The binder covers a patch of helix, loop and strand on the toxin component of a Treponema toxin-antitoxin system. A phenylalanine, a valine and several leucines give this surface a hydrophobic character, and nearby helices add charged and aromatic side chains.

Target sequence: MMVVHGKFEWDSNKNEINIKKHGLSFDAILEVFNDPYFIEKIDIEHSTLKEERLIGIGSLNGFVIITIVYTERDRTRLISSRLATKKEEAFYYEQRKNFNC

Starting antibody Fv: VH: QVQLVQSEAEVKKPGSSVKVSCKASGGDFIKHPFSWVRQAPGQGLEWMGGINPRFGVANYAQKFQGRVTITADKSTSTAYMELSSLRSEDTAVYYCARFDVDEDGKLKLALDYWGQGTLVTVSS VL: DIQMTQSPSSLSASVGDRVTITCRASQSISHLLNWYQQKPGKAPKLLIYAASTLQSGVPSRFSGSGSGTDFTLTISSLQPEDFATYYCQQVSSVPETFGQGTKVEIK

The two are predicted to dock like this:
Amino acid sequence: MMVVHGKFEWDSNKNEINIKKHGLSFDAILEVFNDPYFIEKIDIEHSTLKEERLIGIGSLNGFVIITIVYTERDRTRLISSRLATKKEEAFYYEQRKNFNC
Amino acid sequence: QVQLVQSEAEVKKPGSSVKVSCKASGGDFIKHPFSWVRQAPGQGLEWMGGINPRFGVANYAQKFQGRVTITADKSTSTAYMELSSLRSEDTAVYYCARFDVDEDGKLKLALDYWGQGTLVTVSS
Amino acid sequence: DIQMTQSPSSLSASVGDRVTITCRASQSISHLLNWYQQKPGKAPKLLIYAASTLQSGVPSRFSGSGSGTDFTLTISSLQPEDFATYYCQQVSSVPETFGQGTKVEIK
Repeated sequence: MMVVHGKFEWDSNKNEINIKKHGLSFDAILEVFNDPYFIEKIDIEHSTLKEERLIGIGSLNGFVIITIVYTERDRTRLISSRLATKKEEAFYYEQRKNFNC
Repeated sequence: QVQLVQSEAEVKKPGSSVKVSCKASGGDFIKHPFSWVRQAPGQGLEWMGGINPRFGVANYAQKFQGRVTITADKSTSTAYMELSSLRSEDTAVYYCARFDVDEDGKLKLALDYWGQGTLVTVSS
Repeated sequence: DIQMTQSPSSLSASVGDRVTITCRASQSISHLLNWYQQKPGKAPKLLIYAASTLQSGVPSRFSGSGSGTDFTLTISSLQPEDFATYYCQQVSSVPETFGQGTKVEIK
């Protein structure tokens, strides 16, 4: 059950799991990709030869840092999303500080 | 348990500035953003901006950009909002509120504790 | 900015009545919608967050529903302490915005 939302897509079952686990629907976090300080890196641990998974870290509403796991296809496919850990949050603000200097 | 105590009411002239304080107790000050919300007499609630005290990062509603400065002092667990170039339309009760980001690892995003409010009266 | 439109702006009701207040967002905010109660001279009090999750200590007669753009706060059996003004709030994007408020008055 694939949901398409503009340049994004996701499995509806994964979205339901994400809501139960993290209280966060995928359609709620699309604005995180518009964060000018959005950080993207390769998820080395969960990438395969057939599918590169990416980890994004960005701000939802100016104060809440969100971590997103996704893959790029014709659309950006969302896999999971949660509140950033304290380490991830600190990393985000450190990069943002360097970006503005 | 968590308590937000704001500074006392103030009467100000047009063109001056006001700085409202919000002292937090009973919680971990740096773990939560704090928001400032005002309410003009007989009117609704208006978000002005907020701050993440851990990182000192503030964000402002565009309407107030350039006139408002929001800061936090970690050593005293106190957030501040300063509004400059006051006009009669700035007469309002100014609230600070704690922004709760999560509950039990799930996203919450809500203002769960509010200060008592500070009336700022701007009279010409 | 996301505009939040509440309706009605006021209503009169009796103790025991079922009360429904609606809130409409100018664009989708997913489930990122809160409800607050405010009594005269007091700060607002959080009732519901994430559209439908009841804040700890809030009576179960309060419930919330909706997602996307259309949201509803319901009081299943109005009590004397429920006469107040109710506000919705979106927290999807900055600036966070509130509805204009709904005043619930005793009939």

Every structure and verdict here reflects a computational model's view of the interface, not a measurement. Binder residues are marked HC (heavy chain) or LC (light chain), and unmarked residues belong to the target. Numbering is sequential along each chain.

At the start, HC P33 and HC N59 lie against F63, while HC F55 and HC V57 cover the helix bearing Y93. CDR-H3 stretches from H22 to V64 and L83, CDR-L1 follows the segment from G23 to A28, and CDR-L3 meets N61. Each mutant is built on and compared with the reference, meaning the best design so far.

If HC N59Q and LC S30R go ahead, the reference is predicted to be by far the better binder. In the reference, HC N59 in CDR-H2 touches F63, and LC S30 in CDR-L1 hydrogen-bonds to D27. The mutant cannot be placed reliably on the target. Longer side chains may not fit, but neither mutation can be singled out.

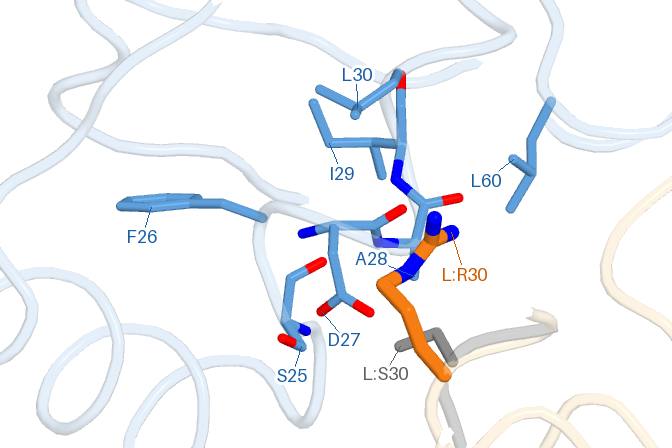
LC S30R laid onto the reference pose near D27 and A28, with the old side chain gray, the new one orange and target residues blue. The close-ups each come from a single predicted structure, whose polar contacts are dashed; some don't hold up in repeat predictions, and the text doesn't count them.

Introduce HC G50F and the result is a predicted decline in binding. This CDR-H2 glycine only grazes F63. The new ring presses on G62 and F63, and HC F99 also reaches F63, but HC N59 loses its contact there. The added bulk seems to displace a useful neighbor.

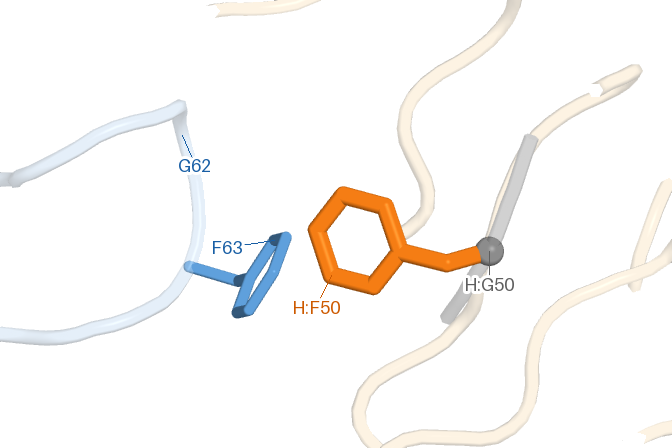
HC G50F beside G62 and F63.

With HC D104G in place, the binder is predicted to outperform the reference. Neither residue at this CDR-H3 position holds a steady target contact, and HC V101 slips off L83, so contacts do not explain the gain. Glycine may ease the turn of the loop, or shedding a charge may help. The mutant becomes the reference.

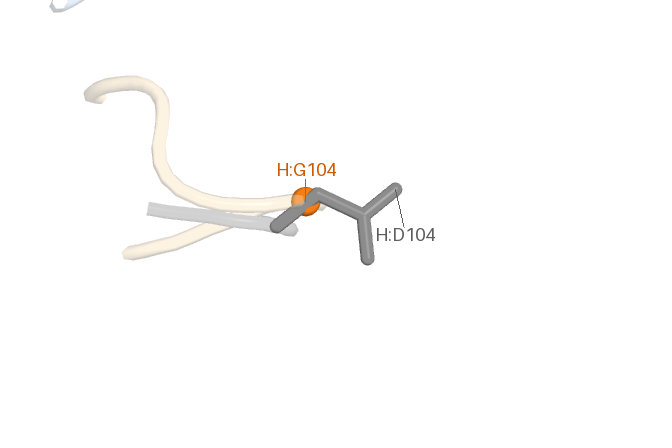
HC D104G, with no target residue close enough to draw.

If HC L107V and LC E96M are made together, the reference is outperformed in the model. In CDR-H3, the smaller valine keeps the backbone hydrogen bond with H22 and the packing against L24 and L83. In CDR-L3, a glutamate that only brushes N61 gives way to a methionine resting on N61 and F63, and LC V94 now meets F63 too. A nonpolar chain plausibly suits that ring better than a charge, though the two effects are not separated. Both mutations carry forward.

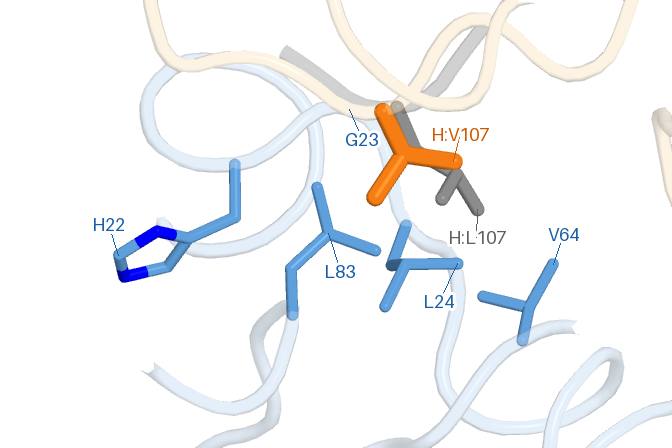
HC L107V among H22, L24, V64 and L83.

Introduce HC K106N and predicted binding declines. The CDR-H3 lysine lies along K21 and H22 and hydrogen-bonds to the K20 backbone. Asparagine barely reaches them, probably because it lacks lysine's hydrocarbon stem.

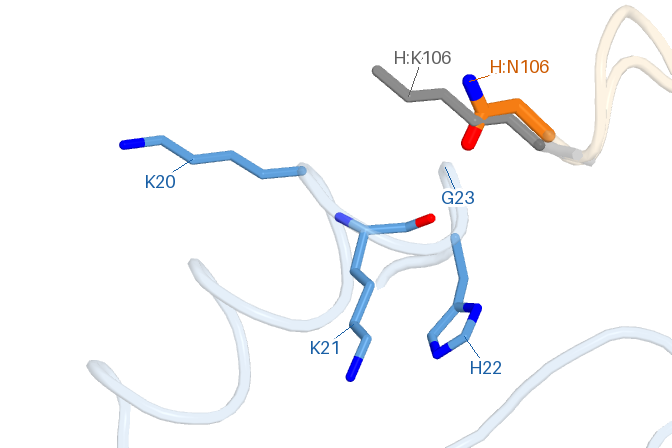
HC K106N beside K20, K21, H22 and G23.

With HC F55Y and HC K106I in place, the modelled binder beats the reference. The CDR-H2 tyrosine keeps the ring's contacts with E89, A90 and Y93 and adds a hydrogen bond to E89. Isoleucine gives up the K20 bond and the K21 packing but stays against H22. HC V101 also regains L83, and HC V107 picks up G23. Read alongside the asparagine mutant, this suggests that nonpolar contact with H22 is what counts at HC 106, although the tyrosine could account for the gain. Both enter the reference.

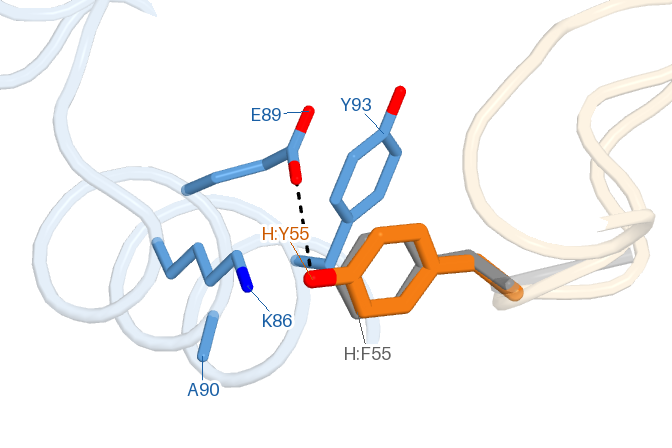
HC F55Y against K86, E89, A90 and Y93.

If HC G105N goes ahead, the reference is matched in predicted binding. Glycine skims H22 from CDR-H3, and asparagine only skims K21 and H22, while HC V101 loses L83. A tie leaves the reference unchanged.

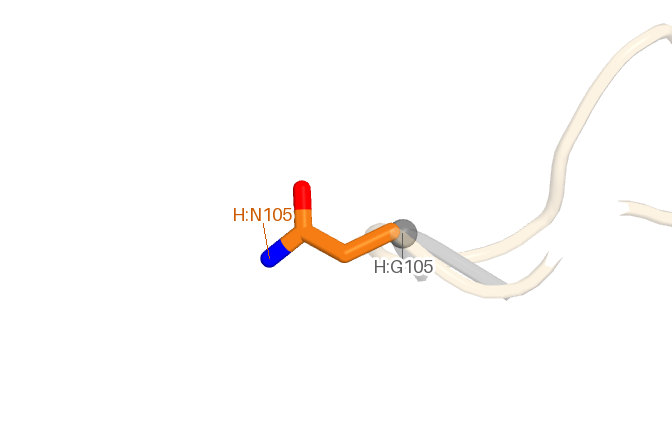
HC G105N, with no target residue within drawing range.

Introduce HC F99Y with LC M96F and what follows is a large drop in computed binding. HC F99 in CDR-H3 grazes N61 and V64, whereas tyrosine has no steady contact. LC F96 still sits on N61 and F63, but the HC Y55 bond to E89 and the HC V107 contact with G23 disappear. Extra bulk may shift the whole pose, and either mutation could be responsible.

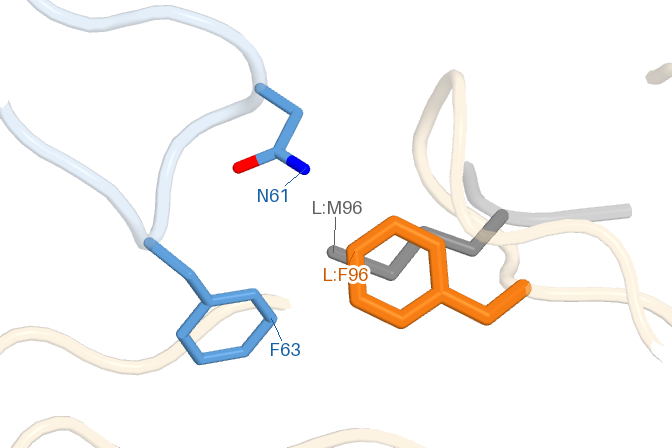
LC M96F beside N61 and F63.

With LC S92Y in place, the binder is expected to match the reference. The CDR-L3 serine hardly touches L60 and N61, while tyrosine lies against A28 and E31. The added contact brings no evident benefit.

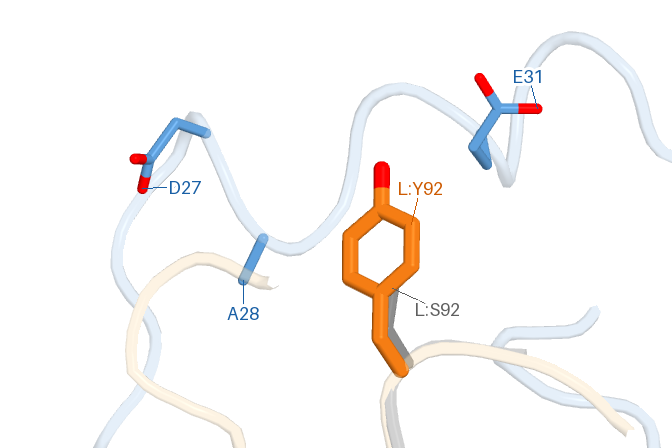
LC S92Y near D27, A28 and E31.

If HC F34Y accompanies LC S92Y, the prediction is again a tie. LC Y92 reaches A28 and E31 as before, and neither ring at HC 34 in CDR-H1 engages the target steadily.

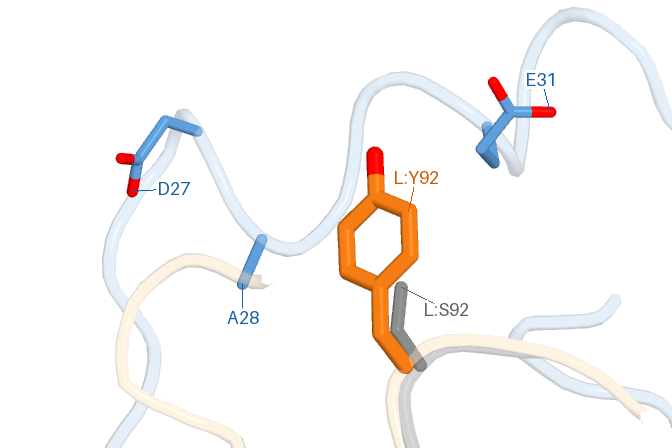
LC S92Y in the double mutant, near D27, A28 and E31.

Introduce LC S93T and there is no real shift in predicted binding. Both residues merely brush N61 from CDR-L3, so the extra methyl group appears to find little to cover.

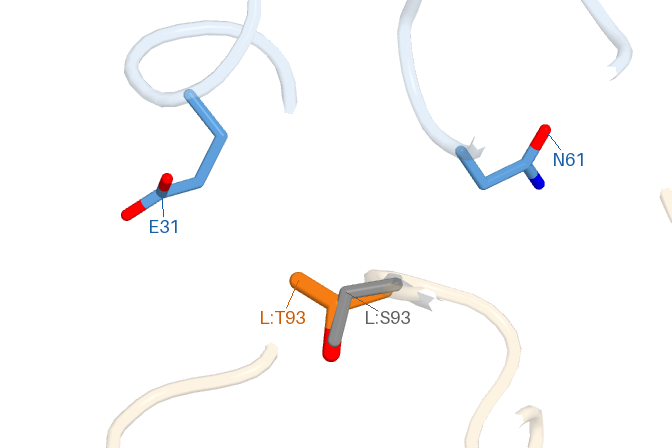
LC S93T near E31 and N61.

With HC F99L and LC V94S in place, the binder draws level with the reference in the model. Leucine grazes N61 and V64 just as phenylalanine does. Serine gives up valine's packing on F63, HC V101 leaves L83, and HC R54 gains a salt bridge to E89. These changes may cancel, or each may be minor.

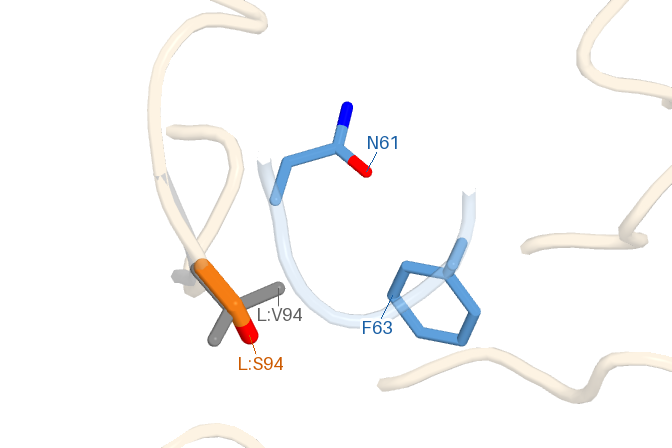
LC V94S beside N61 and F63.

If HC G105V and LC S93T go ahead, the mutant is expected to bind about as well as the reference. Both positions stay at the fringe of the interface, but contacts shuffle elsewhere. The HC V107 backbone bond moves from H22 to G23, HC E103 replaces HC D102 against L83, HC I106 leaves H22, and LC H31 gains a hydrogen bond to S25. CDR-H3 seems to have another, comparable way to sit.

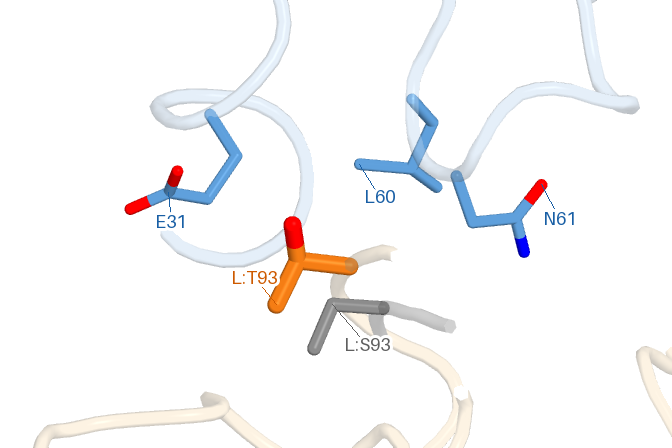
LC S93T near E31, L60 and N61.

Introduce HC I51K and computed binding stays about the same. Isoleucine and lysine both make only glancing contact with F63, so this CDR-H2 side chain probably contributes little to the interface.

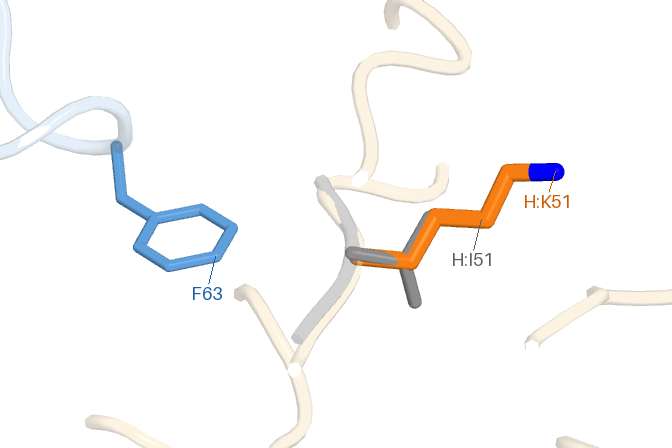
HC I51K near F63.

With HC G50L and HC F99M in place, the binder is predicted to underperform the reference. Methionine loses the phenylalanine's faint contacts with N61 and V64. Leucine presses on F63 where glycine leaves room, while HC W47 and HC N59 come off that ring and HC N59 loses its hydrogen bond to the G62 backbone. The resemblance to HC G50F points to crowding at HC 50.

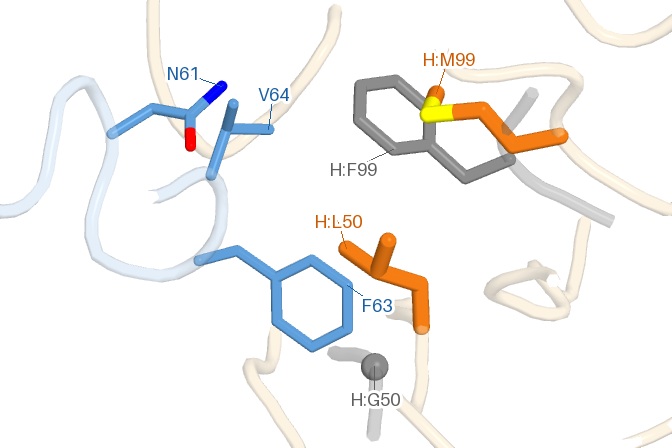
HC G50L and HC F99M around N61, F63 and V64.

If HC G50L is paired with LC V91S, the reference is expected to be much the better binder. The backbone hydrogen bond from LC 91 in CDR-L3 to N61 survives, and HC L50 and HC F99 both meet F63. However, HC W47 and HC N59 lose the same contacts as in the previous mutant. The contacts do not explain the steeper fall, though valine may help support its loop.

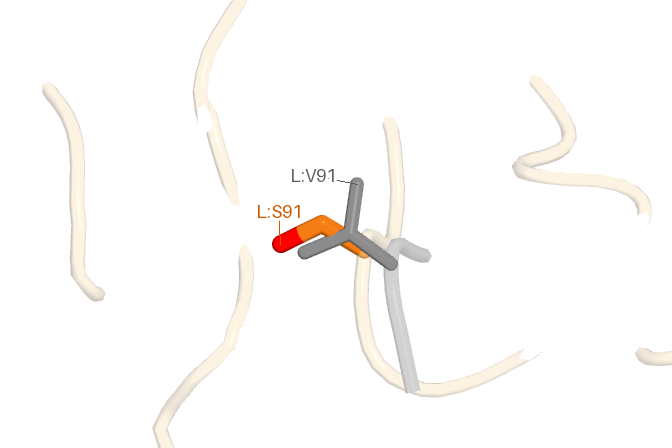
LC V91S, with no target residue near enough to show.

Introduce LC Q55E and modelled binding is essentially unchanged. This CDR-L2 position has no lasting target contact, with or without the charge.

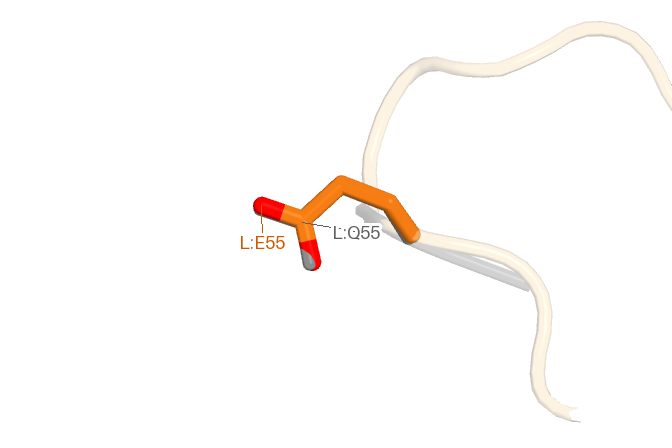
LC Q55E, with no target residue in drawing range.

With LC V94A in place, the binder is predicted to match the reference. Alanine gives up the F63 contact and only grazes N61, and HC V107 loses G23. Together with the serine variant, this suggests that valine's packing here is dispensable.

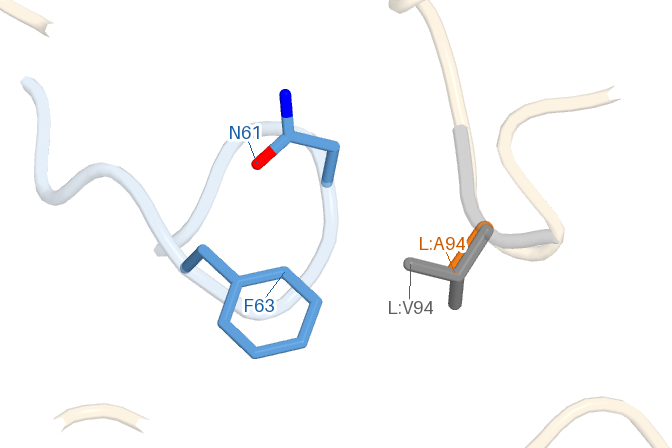
LC V94A beside N61 and F63.

The best design overall carries HC F55Y, HC D104G, HC K106I, HC L107V and LC E96M. It is predicted to bind far better than the starting Fv, and its interface is modelled with confidence.

Final Fv: VH: QVQLVQSEAEVKKPGSSVKVSCKASGGDFIKHPFSWVRQAPGQGLEWMGGINPRYGVANYAQKFQGRVTITADKSTSTAYMELSSLRSEDTAVYYCARFDVDEGGIVKLALDYWGQGTLVTVSS VL: DIQMTQSPSSLSASVGDRVTITCRASQSISHLLNWYQQKPGKAPKLLIYAASTLQSGVPSRFSGSGSGTDFTLTISSLQPEDFATYYCQQVSSVPMTFGQGTKVEIK

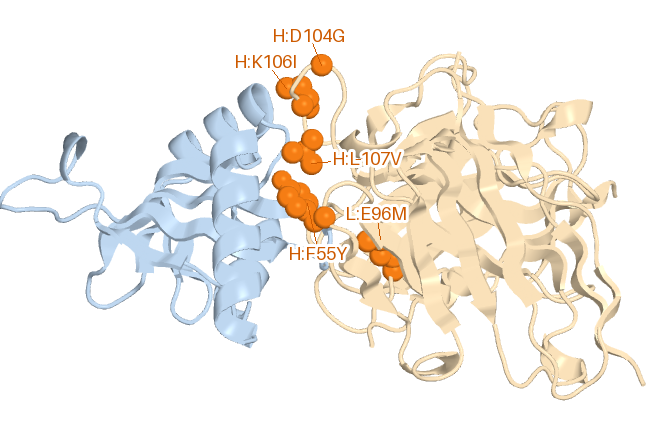
The final complex, with the target pale blue, the binder pale orange and the side chains that differ from the start as orange spheres.

On this target, the predictions favor a largely nonpolar, uncrowded pocket around F63. HC P33, the framework residue HC W47 and a flexible methionine at LC 96 line it, asparagine at HC 59 both touches the ring and bonds to the G62 backbone, and glycine at HC 50 leaves room. Along CDR-H3, the favored design has glycine at HC 104 and aliphatic side chains at HC 101, HC 106, HC 107 and HC 109 to cover H22, L24, V64 and L83. Hydrogen bonds complete the interface: a tyrosine at HC 55 reaches E89 while lying on Y93, LC S30 pairs with D27, LC H31 with the G23 backbone, and the backbones of LC V91 and HC V107 with N61 and H22, respectively. Of the retained mutations, only HC D104G is tested alone, so the others are supported as pairs.

The predictions disfavor bulk at HC 50 and a short polar residue at HC 106. They also argue against the longer side chains of HC N59Q with LC S30R, and the larger ones of HC F99Y with LC M96F. The changes tried at HC 34, HC 51, HC 105, LC 55 and LC 92 to 94 make little difference to predicted binding, even where they add contact.